User: The target is a WD-like domain-containing protein from Colletotrichum: MQLNSLTLALAAGFATNVQGAAVLAPRNETEPVLIYSRVVEAGTLDYWGFTSEPSNTFDWDAAWKNQASWPPVASPVGSEANAQCGSNNVFCSDTNGAPTDLCKRLVNTLLNNRGVIVPSNVNGISLTSDRSICWIGWRDTIINMPQGNLIDAAAATIGKCGSADAVSGWAENVNLNNICSRQCLSDRLGCW
The starting design is a 64-residue minibinder: MSDLTIAELIRRVLAKLAEEGAEAFGPAEIAEYRRAIDERASQSSEDDRRYLRVLLDIVEESNQ

The predicted pose of the binder on its target:
Amino acid sequence: MQLNSLTLALAAGFATNVQGAAVLAPRNETEPVLIYSRVVEAGTLDYWGFTSEPSNTFDWDAAWKNQASWPPVASPVGSEANAQCGSNNVFCSDTNGAPTDLCKRLVNTLLNNRGVIVPSNVNGISLTSDRSICWIGWRDTIINMPQGNLIDAAAATIGKCGSADAVSGWAENVNLNNICSRQCLSDRLGCW
Amino acid sequence: MSDLTIAELIRRVLAKLAEEGAEAFGPAEIAEYRRAIDERASQSSEDDRRYLRVLLDIVEESNQ
């Protein structure tokens, strides 16, 4: 029957003809949206997300002026707390390398401003200087995260994956305000 | 410091950074941490030693 042949051809056609485009291109993801930008000593620090929800209820100036205490990282709590949460299992990538020194400056900026609370619609922070960029991204939605929580896995990733010139990698089982998440460090947002 | 593992030293550095900031680390303390890394070379993973070195590099840069 033609429907059976057409169905077989459509399935094969989708897998064969559009596999490069459908599998690689349409991932049902939106372009990153700039949520807040701030000039800092090391360059331009940008906060990114994937929803363009209005952020007029989040007071970024207050978050920077009245920084929270960065408490010590607590063990995850809850019935399914991953025993490996906080283990920061690092994997390196050969692509999307960011300049190693710029990534260190991004982490230093987070350290000097560790009490800035990042709102839940943010999934990435970048530092841009002299046309170079370093991104730290994380996969899961984290509520009221002090940005100092990113330092631990970022330093581990730079340590394992960094060369003198470039670094790209990600960490699994990162404890971000008691949520276990993936955290990525590279020259672009993308932590899925 | 003489009894602590690299992992415990990392947590100690992170805790002090959180409570007191990078300016609380003087050059002598940073040098002591660097010696502690070298002293533990046979009992620790390279990844943990590089991790702590990156933290110390970031702290040291912040104090310059």
How does it sit?

Model: All structures and outcomes here are computed, not measured. The binder lays helix 3 across a mostly helical patch. Its V54, L55 and I58 meet a nonpolar surface formed by target V107, A155 and I158. Binder Y51 hydrogen-bonds to target D152, while binder D47 and D57 form salt bridges with target K160 and K104. From helix 1, L17 and A18 touch target L111 and W70, and their backbone hydrogen-bonds to target R114.

User: Someone claims that the binder mutation V54Q improves on the starting design. Do you agree?

Model: I disagree; it is predicted to bind far worse. V54 rests against target A155 and I158, whereas the glutamine variant has no reliable pose. A longer, polar side chain probably suits that nonpolar spot poorly.

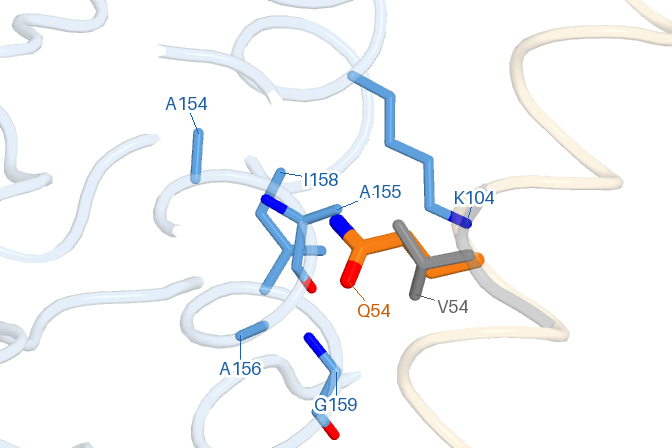
V54Q overlaid on the earlier pose near target A155 and I158, with the old side chain gray, the new one orange and target residues blue. These views use one predicted model apiece and draw its polar contacts as dashes; a bond that most other predictions lack is treated as absent in the text.

User: Explain briefly how I58T changes binding.

Model: It sharply erodes predicted binding. I58 lies against target V107 and N108, and with threonine the binder finds no convincing placement. The shorter, more polar side chain may leave V107 poorly covered.

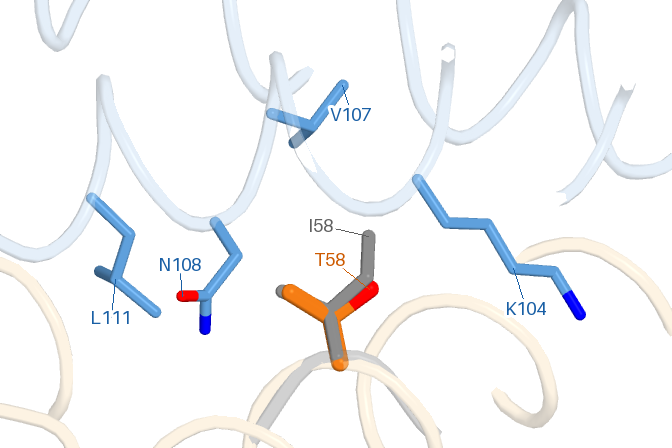
I58T overlaid on the earlier pose near target V107 and N108.

User: Would L17I be a step backward?

Model: No, it is a predicted step forward, and becomes the best design so far. Isoleucine keeps leucine's contact with target L111 and the backbone hydrogen bond to R114. Binder A22 and I58 now also reach L111, and E61 meets target N108, suggesting that the altered shape lets neighbors settle closer.

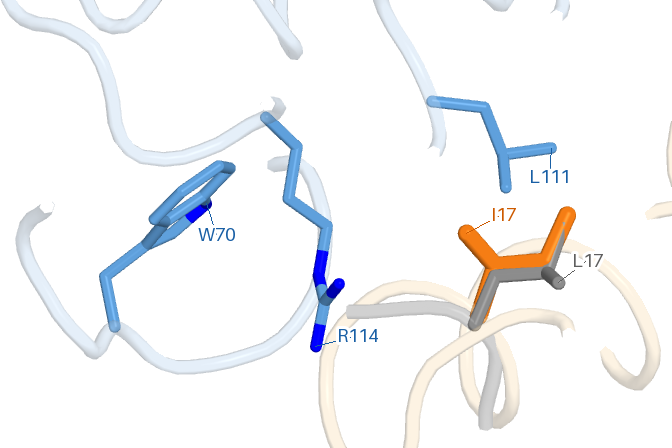
L17I beside target W70, L111 and R114.

User: Can you tell me whether Y51T with E61R improves or worsens binding?

Model: The pair worsens predicted binding greatly. T51 still touches target A155 and A156 but lacks tyrosine's hydrogen bonds to D152, probably being too short. R61 trades contact with target N108 for a salt bridge to D101, while bringing its positive charge near K104. Either mutation could be responsible.

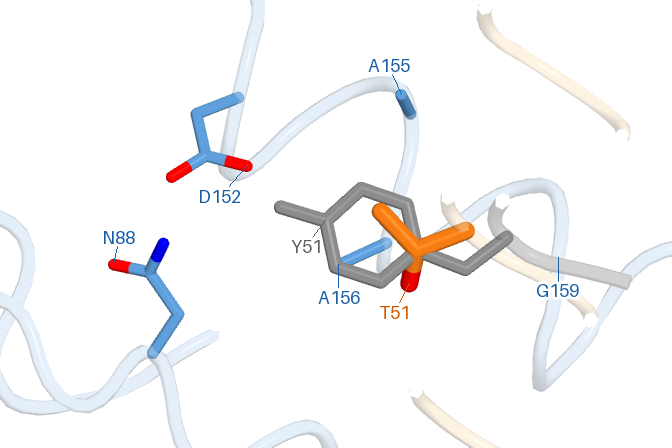
Y51T beside target D152, A155 and A156.

User: Is the I17A variant a stronger binder?

Model: Yes, it is predicted to be far stronger, and is now the best design so far. Alanine keeps the contact with target L111 and the backbone bond to R114. Binder I58 leaves L111, while D57 comes to rest against target K104. A methyl group seems enough at position 17, perhaps letting the helices seat more comfortably.

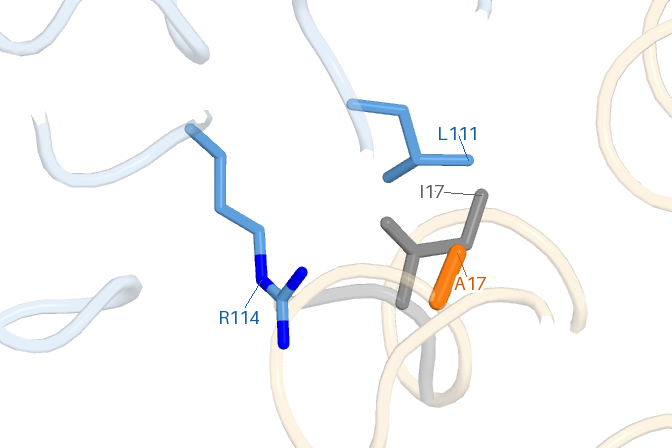
I17A beside target L111 and R114.

User: Does R11K enhance binding?

Model: No, predicted binding is essentially unaltered, so R11 stays. Neither arginine nor lysine makes lasting contact with the target from this helix 1 position, and the charge is the same.

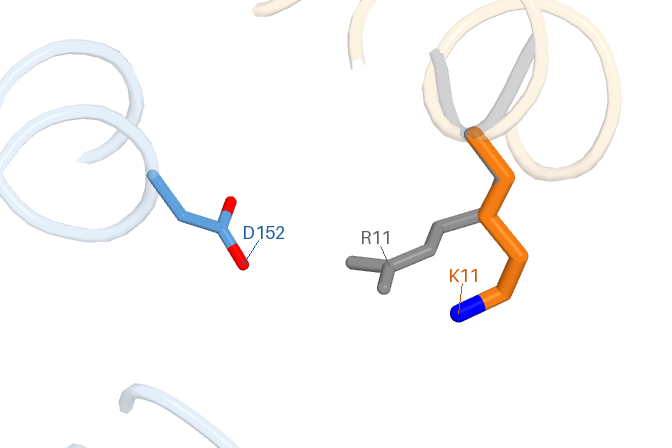
R11K shown with target D152.

User: Suppose I claim that A17Y beats the best design so far. Agree or disagree?

Model: Disagree; it is modelled to bind far worse. Tyrosine still touches target L111 and hydrogen-bonds to N112, but the backbone bond to R114 disappears. Binder A22 also loses target L111, and binder L14 loses D152. The bulky ring probably displaces helix 1.

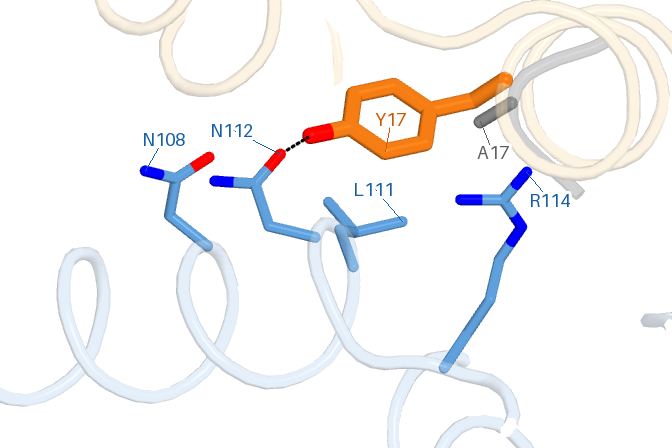
A17Y among target N108, L111, N112 and R114.

User: What do E19V and V54I together do to binding?

Model: They erode it severely in the prediction. Position 19 only grazes the target before and after, and I54 touches target A155 and I158 just as valine does. The contacts don't explain the drop. Crowding at 54 is possible, but so is a cost from losing the glutamate.

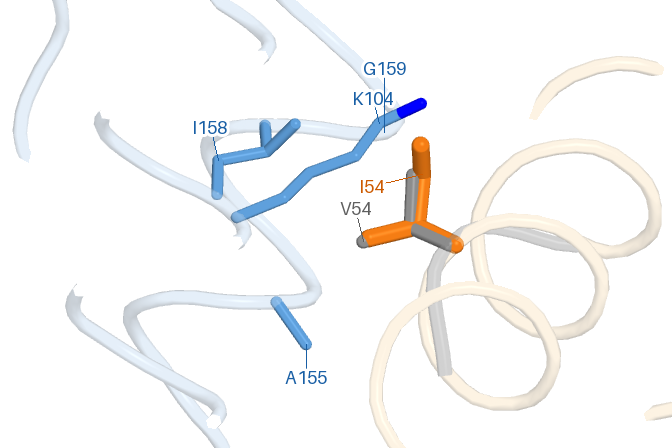
V54I beside target A155, I158 and G159.

User: Would I58W set this binder back?

Model: Yes, predicted binding worsens greatly. In the best design so far, I58 fits against target K104, V107 and N108; with tryptophan, no dependable pose emerges. Its double ring is probably too large, so being hydrophobic seems insufficient here.

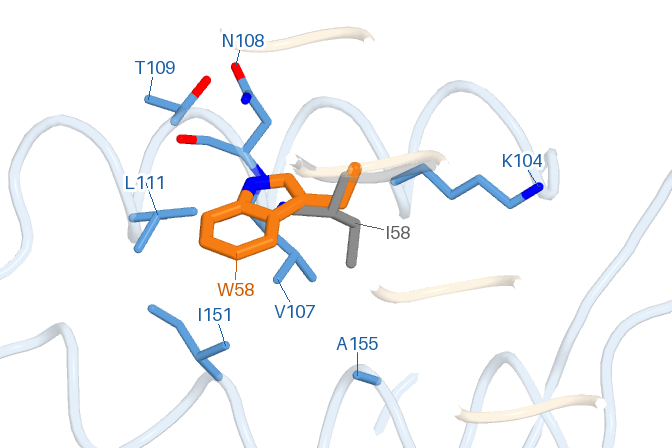
I58W overlaid on the earlier pose near target K104, V107 and N108.

User: Does V54W with D57K improve or worsen binding?

Model: It worsens predicted binding by a wide margin, leaving the pose uncertain. Tryptophan adds bulk where valine meets target A155 and I158, and lysine puts a like charge where aspartate pairs with target K104. Both could hurt, and this trial cannot separate them.

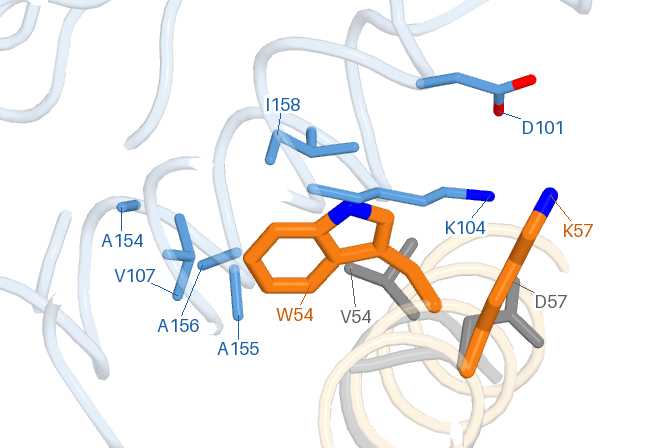
V54W and D57K overlaid on the earlier pose near target K104, A155 and I158.

User: Is the variant with Y51H and E61M a stronger binder?

Model: Yes, it is predicted to be stronger, making it the best design so far. Histidine preserves tyrosine's hydrogen bonds to target D152 and its contacts with A155 and A156. M61 extends glutamate's contact with target N108 to K104 and R105, plausibly lying along their nonpolar stems. The gain comes although binder R50 loses its backbone partners at target G159 and G162. Neither mutation can be credited alone.

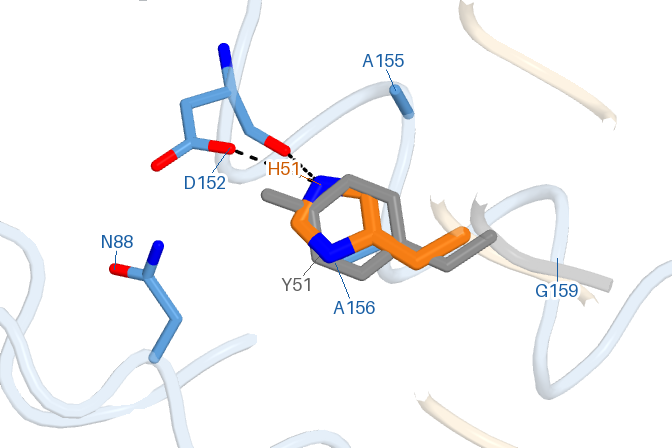
Y51H beside target D152, A155 and A156.

User: Does V54W by itself enhance binding?

Model: No, it greatly reduces predicted binding. Tryptophan keeps target I158 but gives up A155 for K104 and G159, and binder A17 loses target L111. The ring apparently cannot fit valine's spot and shifts the binder. It may also account for the earlier drop alongside D57K.

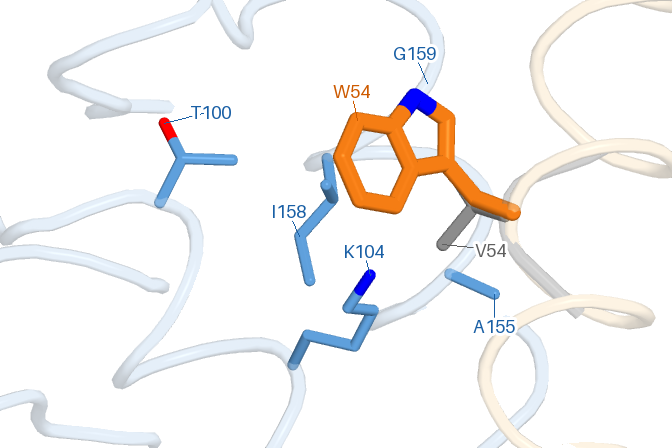
V54W among target K104, A155, I158 and G159.

User: Here is a claim: R11A with R50Q outdoes the best design so far. Do you agree?

Model: I disagree; predicted binding is about equal, so neither is kept. Position 11 remains out of steady contact, and Q50 leans on target G159 as arginine does. That contact seems not to need a positive charge.

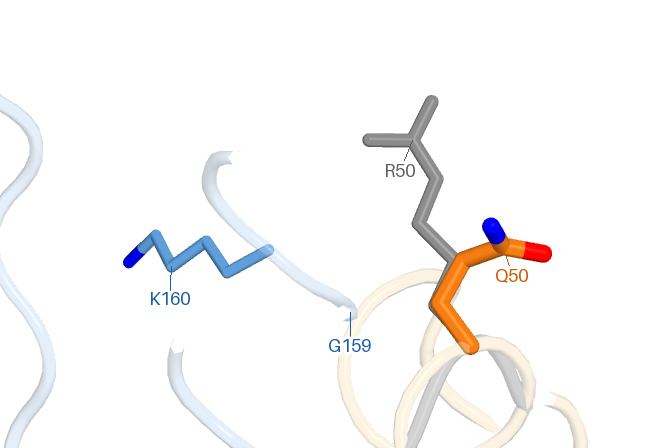
R50Q beside target G159 and K160.

User: How does D57G change binding?

Model: It leaves predicted binding about as is, and D57 stays. Glycine gives up both the salt bridge and the packing with target K104. That pairing apparently contributes little, perhaps because water competes for the charges.

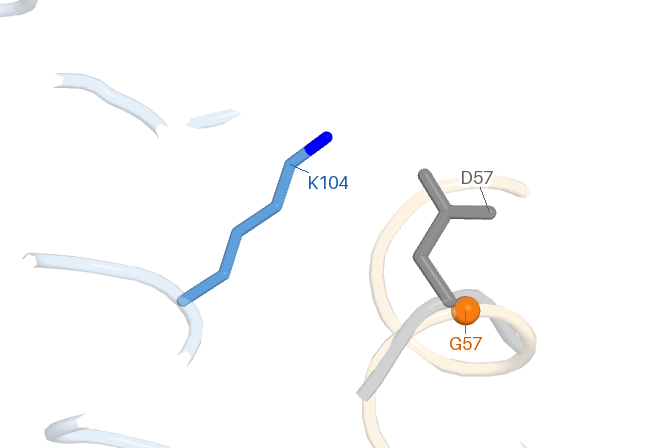
D57G beside target K104.

User: Would I10T be a step backward?

Model: No, the prediction is more like standing still, and I10 is retained. Both side chains merely brush target D152, so this helix 1 position probably has little interface to gain or lose.

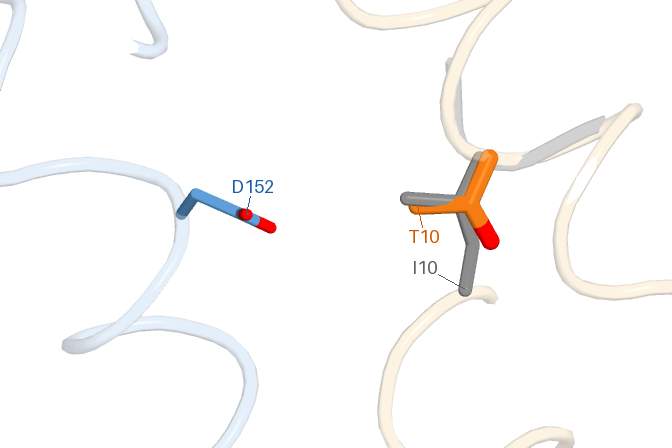
I10T shown with target D152.

User: Can you tell me whether L55F with I58F helps or hurts?

Model: The pair hurts predicted binding. F55 adds target I151 and D152 to leucine's contact with A155. F58 gains target I151, A155 and I158 but no longer packs against N108. Meanwhile binder A17 loses target L111, and M61 loses R105. One or both rings may prop the binder away elsewhere, outweighing the added contacts.

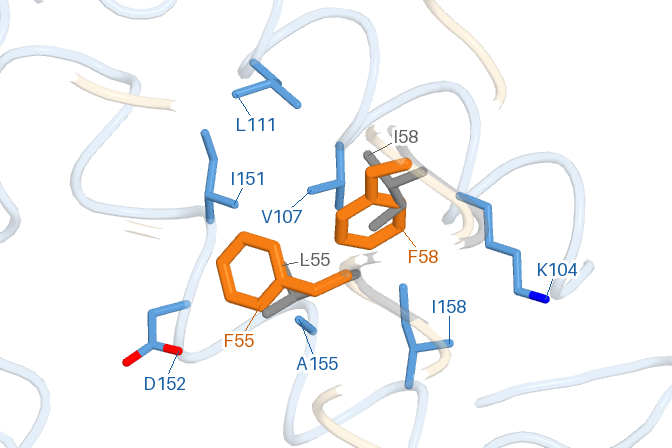
L55F and I58F among target V107, I151, D152, A155 and I158.

User: Which design is best overall?

Model: The one carrying L17A, Y51H and E61M, which has a confidently modelled interface and is predicted to bind far better than the start: MSDLTIAELIRRVLAKAAEEGAEAFGPAEIAEYRRAIDERASQSSEDDRRHLRVLLDIVEMSNQ

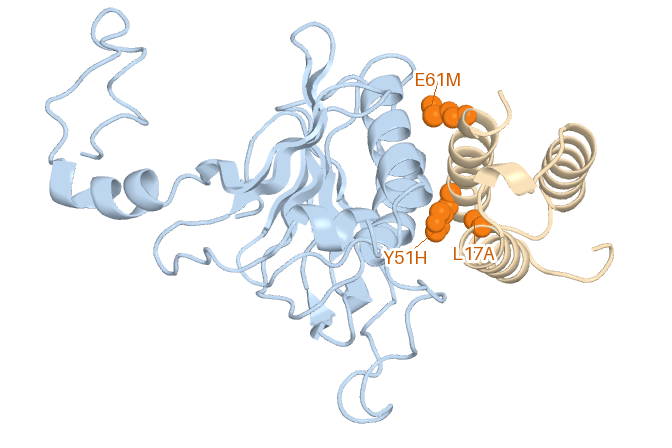
The final complex, with the target pale blue, the binder pale orange and side chains that differ from the start as orange spheres.

User: What does this target want from a binder?

Model: The predictions favor modest nonpolar side chains at the center: valine at binder position 54 against target A155 and I158, and isoleucine at 58 against V107 and N108, with L55 alongside. Polar replacements and tryptophan fare badly at both 54 and 58. At 17 they favor alanine, touching target L111 while its backbone bonds to R114, and disfavor bulky tyrosine.

They also favor a side chain at 51 that can hydrogen-bond to target D152, such as histidine or tyrosine, and methionine at 61 along target K104, R105 and N108, though both lessons come from paired mutations. Positions 10, 11, 50 and 57 tolerate the changes that prove neutral here and look less important. Above all, the predictions argue against adding bulk at 17, 54 or 58, even when it brings new contacts.